Substitutions in an antibody Fv designed against flap endonuclease Xni

Target, the 5'-3' exonuclease domain of Xni from Colwellia psychrerythraea: VKTSQLIDFWTLTGDNTNKIEGVSGIGQVTAAKLLNQYGSLKAILEATDLKDSLAEKLTQSLEQMDLARKLLTLKQDIPLGFNLKDIRLTTSSSA

Starting Fv: VH: QVQLVQSGAEVKKPGSSVKVSCKASGGTFSHYSYHWVRQAPGQGLEWIGRINAFDGDTNYNQKFKGRATITADKSTSTAYMELSSLRSEDTAVYYCARQRVVGNPLDQYWGQGTLVTVSS VL: QIQLTQSPSSLSASVGDRVTITCSASSSIRYIYWYQQKPGKAPKAWIYYTSNLASGVPSRFSGSGSGTDYTLTISSLQPEDFATYYCQQASSSSSTFGGGTKVEIK

Here is the predicted structure of the unmutated complex.
């Protein structure tokens, strides 16, 4: 998973250190495969070739993923006084 | 049970606007995109545009850009399509259809259609 | 914008006949969708992702194709198959319907 994809990755898998739940049934291996194949969470959600069971899981988790992404983005933007080990604040070196 | 119930038929004068509603029941309103498709008498289907009810993103057929406005109201579970500067060529049955925002398009339901007549 | 050309625009066939409807795209697409519409009714989803039948669609229907050329086939036409069939392509930002093929039963 590229550095630029880490917020999307943690949105899918969750981030236990910051008490951010992931999508039920999507672990680190599955999340990495999806991001490598589609490039971003937005592209995953727009894909027309998702297995129906995966599409249903993502649909039922839309609100959770939206909140998680906002929380992960906010923690990335507030480095002082917060533990950001599970949230990378590095710029994408591949850009 | 899933239903899309559209507003009733309308008769409009050229140059005016029409706003058609599509009230959804069944499922979570914001988990769907709502499409608008029209069919002139004796003619085929024509896509007007869509709205993603989760994030509000819209896309329009270029033919209708500038005249069509598609909106969604989560609090009433209702999608809307407004078409301005009406002409006689806009006489058609207007359908709403919903599609799950993620994955399989088979989770797709159609409203009953709304006849809009533009008298020239 | 991708144009879809359906052929034929109409046909008349007998019960039991094999019927083939084509849909040609102006540029390569990944999937095609098919809809059945009966007079006075909203369209119904019929075939998705080129070849998958929607729930309740009889097995005499099939879809195939790739690239720019797609077909819907009815292996043994039945009286209830009288309808107009539309193909559709869709992307995340746009959609286009074919002109339709009206199937009449003799």
């Amino acid at each position: 998973v590229k550095t630029s994809q880490l917020i999307d990755f943690w949105t899918l898998t969750g981030d236990n250190t910051n008490k951010i739940e992931g999508v039920s049934g999507i672990g680190q291996v599955t999340a990495a495969k999806l991001l490598n194949q589609y490039g971003s969470l937005k592209a995953i959600l727009e894909a027309t070739d998702l297995k129906d069971s995966l599409a249903e899981k993502l649909t039922q988790s839309l609100e959770q993923m939206d909140l998680a992404r906002k929380l992960l983005t906010l923690k990335q933007d507030i480095p002082l006084g917060f533990n950001l080990k599970d949230i990378r604040l590095t710029t994408s070196s591949s850009a | 049970q899933v239903q899309l119930v559209q507003s009733g038929a309308e008769v409009k004068k050229p140059g005016s606007s029409v706003k058609v509603s599509c009230k959804a029941s069944g499922g979570t309103f914001s988990h769907y995109s709502y499409h608008w498709v029209r069919q002139a008498p004796g003619q085929g289907l024509e896509w007007i545009g869509r709205i993603n009810a989760f994030d509000g993103d819209t896309n329009y057929n270029q033919k209708f850009k500038g005249r069509a406005t598609i909106t969604a109201d989560k609090s009433t579970s209702t999608a809307y399509m407004e078409l301005s500067s009406l002409r006689s060529e806009d006489t058609a049955v207007y359908y709403c259809a919903r599609q799950r925002v993620v994955g399989n398009p088979l989770d797709q339901y159609w409203g009953q259609g709304t006849l809009v007549t533009v008298s020239s | 914008q991708i144009q879809l050309t359906q052929s034929p625009s109409s046909l008349s066939a007998s019960v039991g006949d094999r019927v083939t409807i084509t849909c040609s795209a102006s540029s390569s697409i990944r999937y095609i969708y098919w809809y059945q519409q009966k007079p006075g009714k909203a369209p119904k989803a019929w075939i998705y992702y080129t070849s998958n039948l929607a729930s309740g669609v009889p097995s005499r229907f099939s879809g195939s194709g790739s690239g720019t050329d797609y077909t819907l086939t009815i292996s043994s036409l039945q009286p209830e198959d009288f309808a107009t069939y539309y193909c559709q392509q869709a992307s995340s930002s746009s959609s286009t319907f074919g002109g339709g093929t009206k199937v009449e039963i003799k």

The site spanned target L45 to D66, a largely helical stretch with a loop at A47 to L50. In the starting model, VH H31, F54, R100 and V102 engaged mainly the helical surface, and VL Y49 met the loop. Numbering is sequential along each chain and follows no antibody scheme. All structures and outcomes were predicted computationally rather than measured by experiment. Each design was built from and compared with the template, the best sequence up to that point.

The first design, VL I29V, shortened a CDR-L1 residue that had no stable contact with the target. It was disfavored by the calculation, and the Fv could not be placed reliably. The contacts offered no explanation.

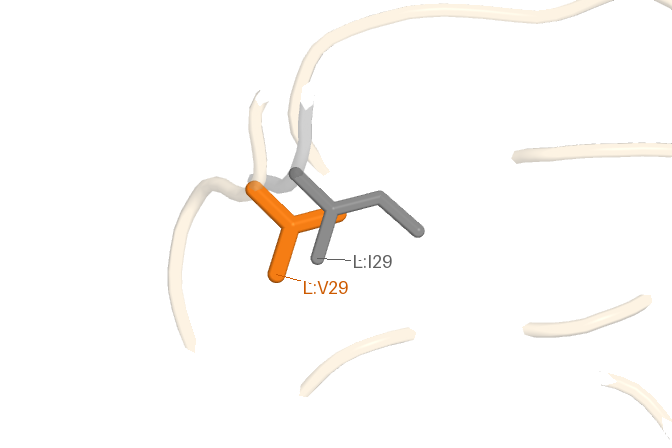
VL I29V, with no target residue near enough to draw; close-ups show old side chains in gray, new ones in orange and target residues in blue. The close-ups each come from a single predicted structure, whose polar contacts are dashed; only those that persist from model to model count as bonds in the text.

VH F54R replaced a CDR-H2 ring that lay against target L62, E63 and D66. Predicted affinity fell, and the binding mode became uncertain. Although arginine might seem suited to two acidic neighbors, a flat nonpolar face against the leucine probably mattered more than complementary charge.

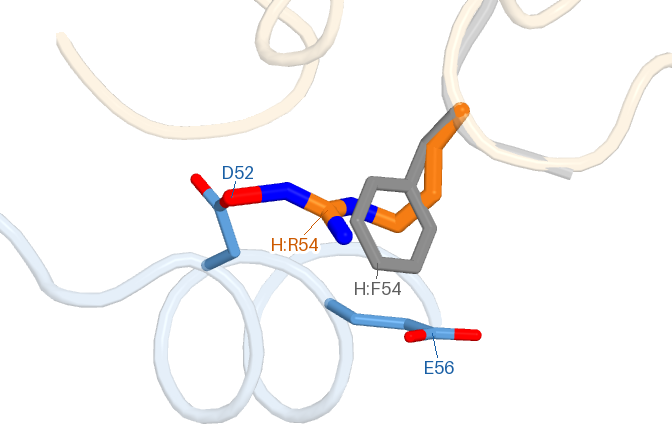
VH F54R with target D52 and E56, the old binder superimposed on the new pose.

VH T28K+F54R combined the same replacement of that ring with a lysine in CDR-H1, where the threonine had grazed target E63. The pair was predicted to be deleterious and gave no dependable pose. A further positive charge near this acidic patch apparently could not make up for the phenylalanine.

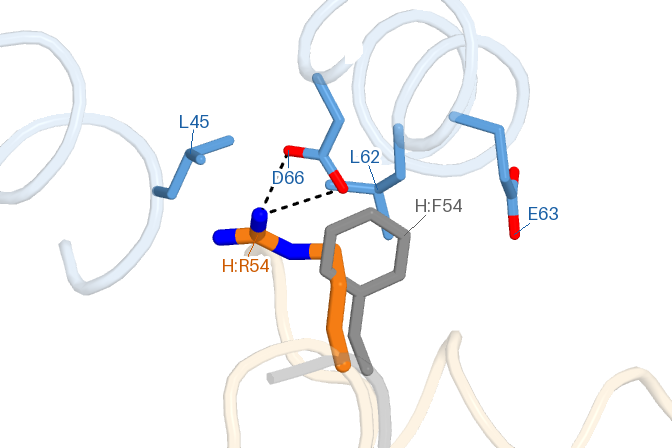
VH F54R with target L45, L62, E63 and D66.

VH H31Y altered a CDR-H1 histidine that rested on target T59, L62 and E63 and hydrogen-bonded to E63 and the T59 backbone. The modelled interface deteriorated, leaving no trustworthy contacts to inspect. Tyrosine is also aromatic, but its longer side chain probably could not reproduce the hydrogen-bonding geometry of the imidazole.

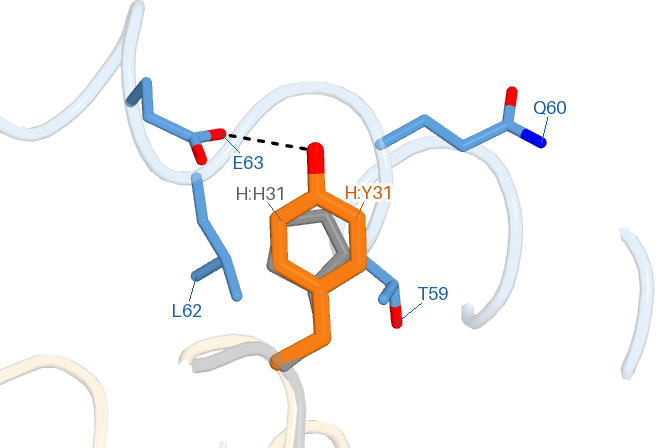
VH H31Y with target T59, Q60, L62 and E63.

In VH Y32F + VL R30S, the tyrosine had no persistent partner and the arginine only brushed target T48. The design was predicted to be neutral, so the starting Fv remained the template. Neither new residue held a contact. Elsewhere, VH D55 gained a salt bridge to target K42 while VH R100 lost one to target E56, among shifts that may have offset each other.

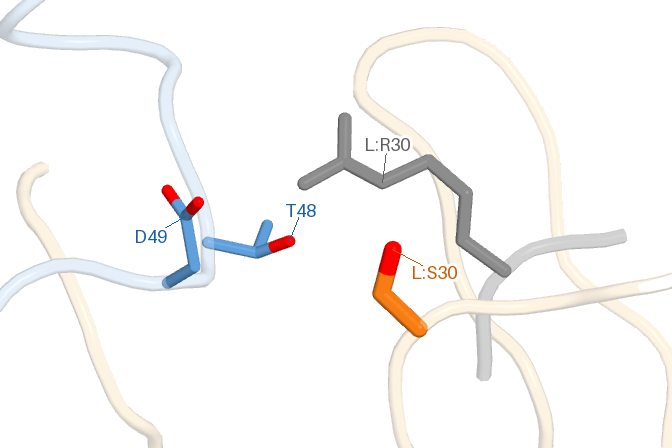
VL R30S with target T48 and D49.

VL Y31H+Y49Q changed two tyrosines facing the target loop. The first lightly touched target T48 and D49, and the second lay against T48 and hydrogen-bonded to its backbone. Predicted affinity rose, and this design became the template. VL Q49 kept the hydrogen bond without the packing, VL H31 grazed target D49, and VH R100 gained contact with target A55. Smaller polar side chains may have eased the fit, though this design alone could not apportion the benefit.

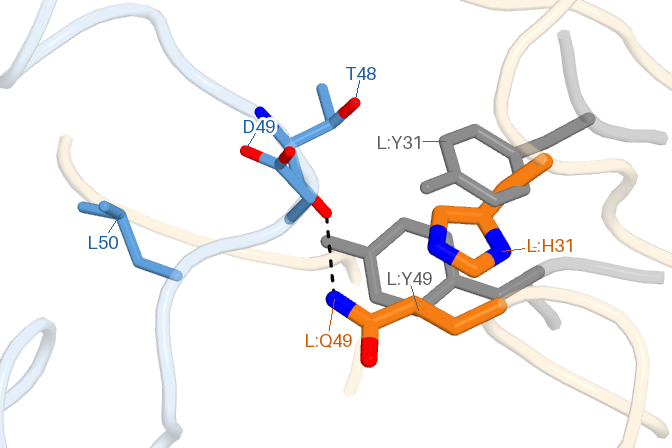
VL Y31H+Y49Q with target T48, D49 and L50.

VH H31T put a small hydroxyl-bearing residue in place of the histidine, which still contacted target T59, L62 and E63 and hydrogen-bonded to E63. The calculation strongly disfavored it, and no reliable complex emerged. Threonine was probably too short to span these residues. Together with the tyrosine result, this suggested that both the size and the polarity of histidine mattered.

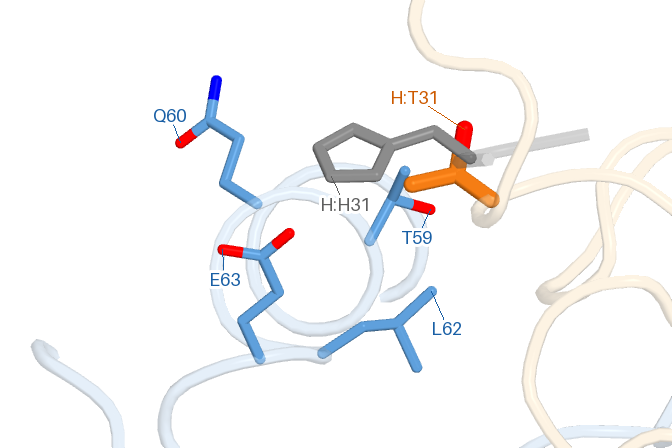
VH H31T with target T59, Q60, L62 and E63.

VL I29V+H31Y shortened the noncontacting isoleucine and restored tyrosine where histidine had grazed target D49. Predicted affinity was essentially unchanged, and the template was kept. VL Y31 and VL R30 both settled against target D49 to no evident advantage, while VL V29 made no lasting contact. Unless the two substitutions cancelled, VL position 31 accepted either ring.

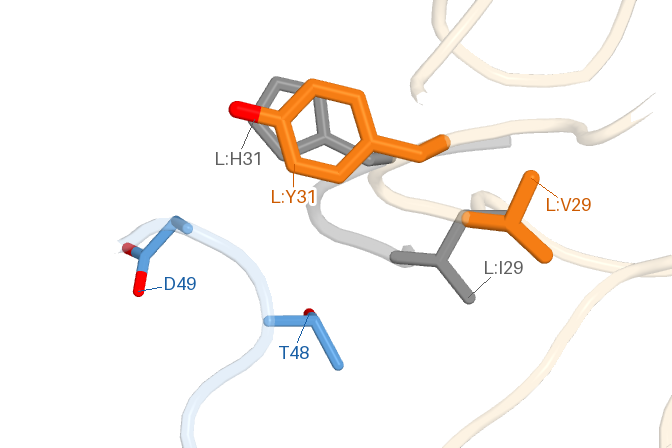
VL I29V+H31Y with target T48 and D49.

VL Q49Y reverted the glutamine that hydrogen-bonded to the backbone of target T48. The reversion was predicted to be deleterious. Tyrosine retained the bond and added packing against target T48 and D49, but among other shifts VH R100 lost contact with target A55 and VH V101 with target L62. Glutamine was thus preferred in this background, perhaps because the larger ring changed how CDR-H3 sat on the helical surface.

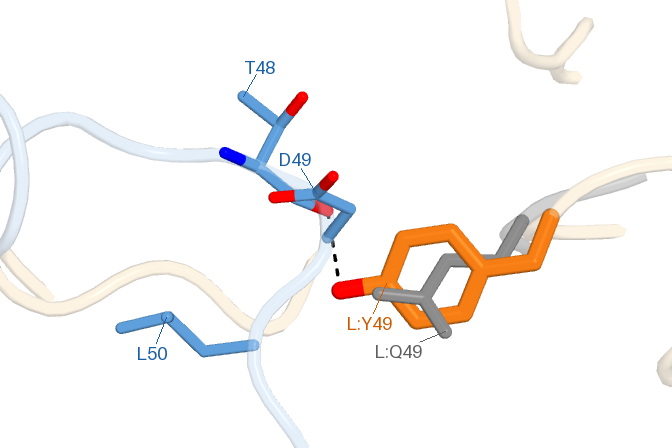
VL Q49Y with target T48, D49 and L50.

VH R100N exchanged a CDR-H3 arginine that formed salt bridges with target D52 and E56 and lay along A55 and T59. The modelled interface deteriorated. Asparagine, short and uncharged, made no stable contact. VH G103, N104 and P105 found new interactions with the target, but these apparently did not compensate for the lost charge pairing and packing.

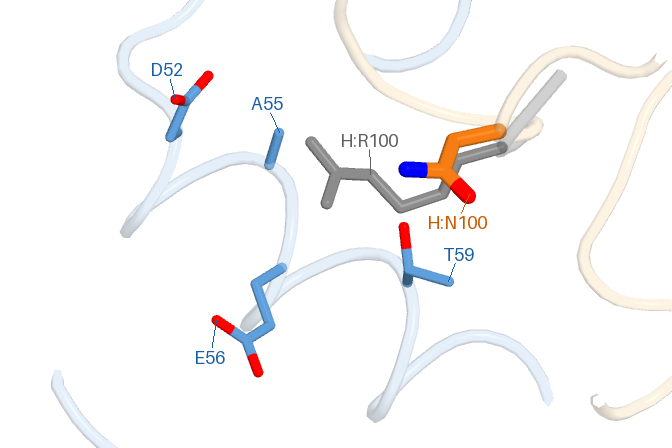
VH R100N with target D52, A55, E56 and T59.

VH D57Y replaced a CDR-H2 aspartate that paired with target K42 but also sat near the like charge of target E46. The design was disfavored by the calculation. Tyrosine leaned on both residues, while VL Q49 lost its hydrogen bond to target T48. Losing that bond and the salt bridge may have outweighed any relief of repulsion.

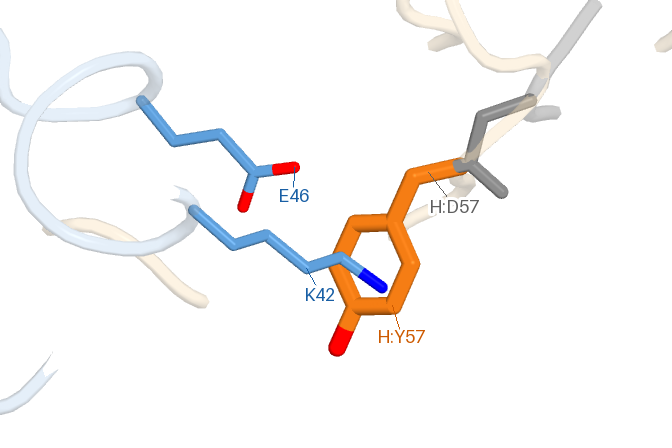
VH D57Y with target K42 and E46.

VH D107F + VL Q49Y changed a CDR-H3 aspartate with no sustained target contact, along with the glutamine bonded to the backbone of target T48. The modelled interface improved, and both substitutions entered the template. VL Y49 kept the bond and, like VH P105, packed against target T48, although VH R100 and V101 lost packing contacts. Because VL Q49Y alone had been disfavored on the same template, the gain was attributable to VH D107F, at least in this pairing. The phenylalanine did not itself engage the target and may have acted through the shape of CDR-H3 or its fit against VL.

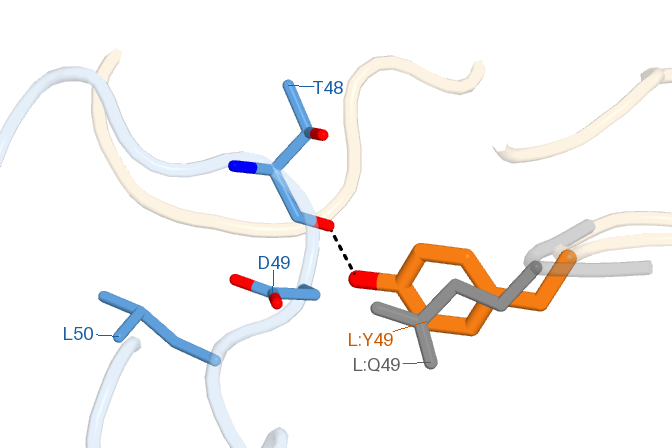
VL Q49Y with target T48, D49 and L50.

VH V101M lengthened a CDR-H3 residue that only just reached target L45 and L62. It was predicted to be neutral and was not retained. Methionine made fuller contact with target L62, but the cost of ordering a flexible side chain may have absorbed the benefit.

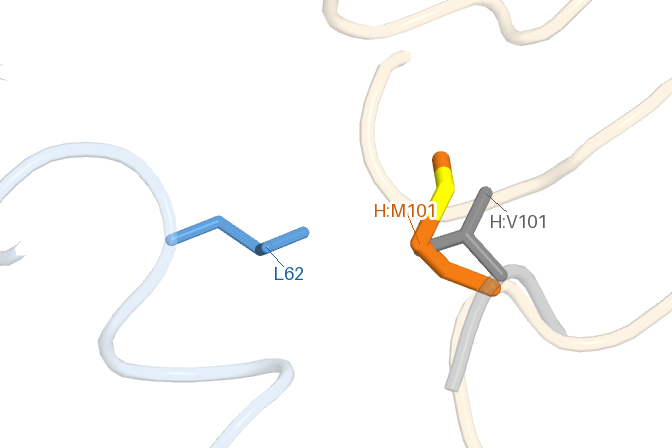
VH V101M with target L62.

VH V102I enlarged the valine seated among target L45, A55 and L58. The calculation showed no clear preference, and valine stayed in the template. Isoleucine preserved those contacts and extended to target L62. This hydrophobic patch appeared to accept either branched side chain, with valine already covering it adequately.

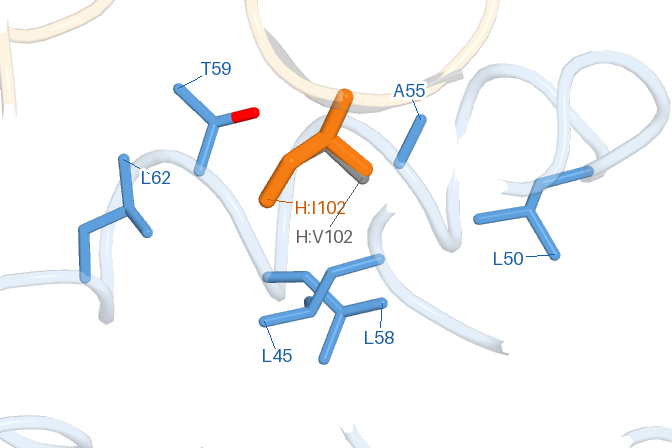
VH V102I with target L45, L50, A55, L58, T59 and L62.

VL S92K introduced a positive charge in CDR-L3, where serine lay against target E46. Predicted affinity rose slightly, and the substitution was carried forward. Lysine maintained that contact, and VH V101 regained its packing against target L62. General attraction to the glutamate may have helped, although no salt bridge was seen.

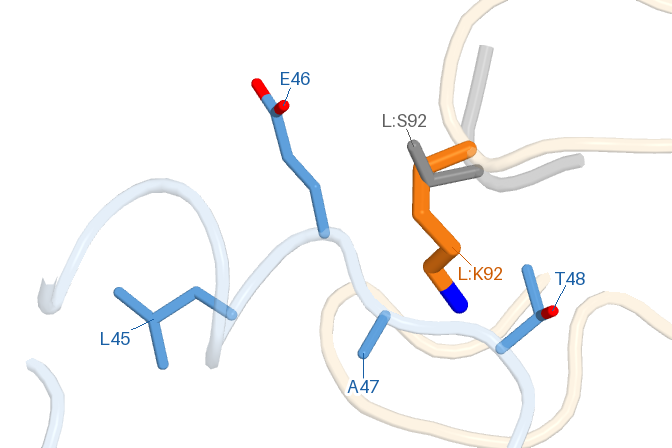
VL S92K with target L45, E46, A47 and T48.

VH N104P + VL K92S replaced a CDR-H3 asparagine that skimmed target T48 and reverted the lysine next to target E46. Predicted affinity fell sharply. Proline made only glancing contact with target T48 and D52, serine still met E46, and VL Y49 lost its hydrogen bond to the T48 backbone. Since the lysine had brought only a slight gain, proline was the likelier cause, perhaps by restricting the CDR-H3 backbone.

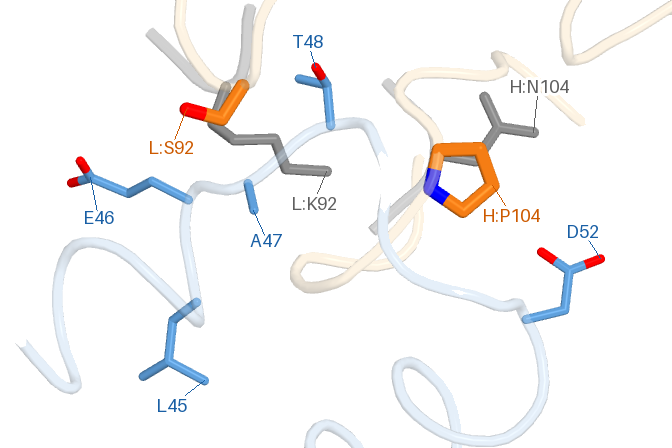
VH N104P + VL K92S with target L45, E46, A47, T48 and D52.

VH G103H added a side chain where CDR-H3 passed close to target L45, A47, T48, L50 and A55. It was predicted to be strongly deleterious. Histidine packed against target T48, L50 and A55 and hydrogen-bonded to D52 and the L50 backbone. However, VH H31, V101 and P105 lost their packing with target E63, L62 and T48, respectively. Bulk at this close approach probably displaced the surrounding interface.

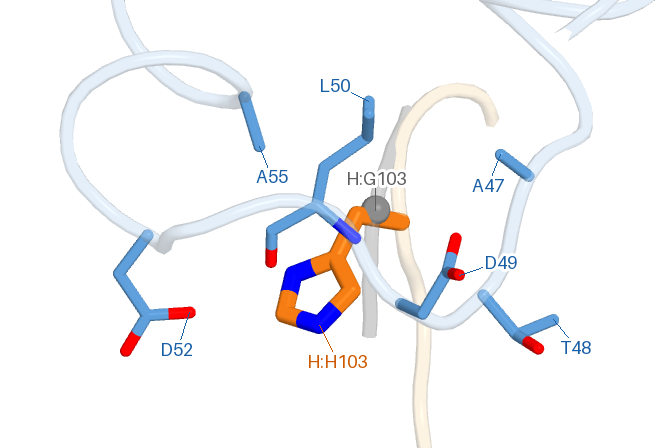
VH G103H with target A47, T48, D49, L50, D52 and A55.

The best design overall was therefore the template obtained with VL S92K, which differed from the start by VH D107F + VL Y31H + VL S92K. The calculation strongly favored it over the starting Fv, although its interface was modelled with only moderate confidence.

Final Fv: VH: QVQLVQSGAEVKKPGSSVKVSCKASGGTFSHYSYHWVRQAPGQGLEWIGRINAFDGDTNYNQKFKGRATITADKSTSTAYMELSSLRSEDTAVYYCARQRVVGNPLFQYWGQGTLVTVSS VL: QIQLTQSPSSLSASVGDRVTITCSASSSIRHIYWYQQKPGKAPKAWIYYTSNLASGVPSRFSGSGSGTDYTLTISSLQPEDFATYYCQQASKSSSTFGGGTKVEIK

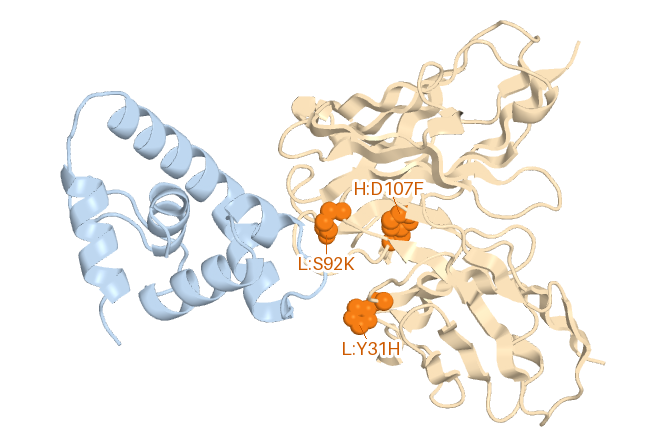
The whole final complex, with the target in pale blue, the binder in pale orange and side chains that differ from the start as orange spheres.

Taken together, the predictions favored a binder that covered the target's leucine-rich helical surface and hydrogen-bonded at its edges. On the helical side, this meant histidine at VH 31 against target T59, L62 and E63, phenylalanine at VH 54 against L62, E63 and D66, and nonpolar residues in CDR-H3. Valine or methionine served at VH 101 near target L62, and valine or isoleucine at VH 102 on target L45, A55 and L58. At the loop, VH P105 covered target T48 and VL 49 bonded to its backbone. Glutamine was preferred at VL 49 while VH 107 was aspartate, but tyrosine combined with VH F107 was favored over that pair. Lysine at VL 92, beside target E46, added a small predicted benefit.

The predictions argued against arginine at VH 54, tyrosine or threonine at VH 31, bulk at VH G103 and probably proline at VH 104. The uncharged replacements tried at VH R100 and D57 were also disfavored, although neither residue was a principal contact in the final model. Added contacts at a substituted position were a poor guide on their own, particularly when established contacts elsewhere were lost.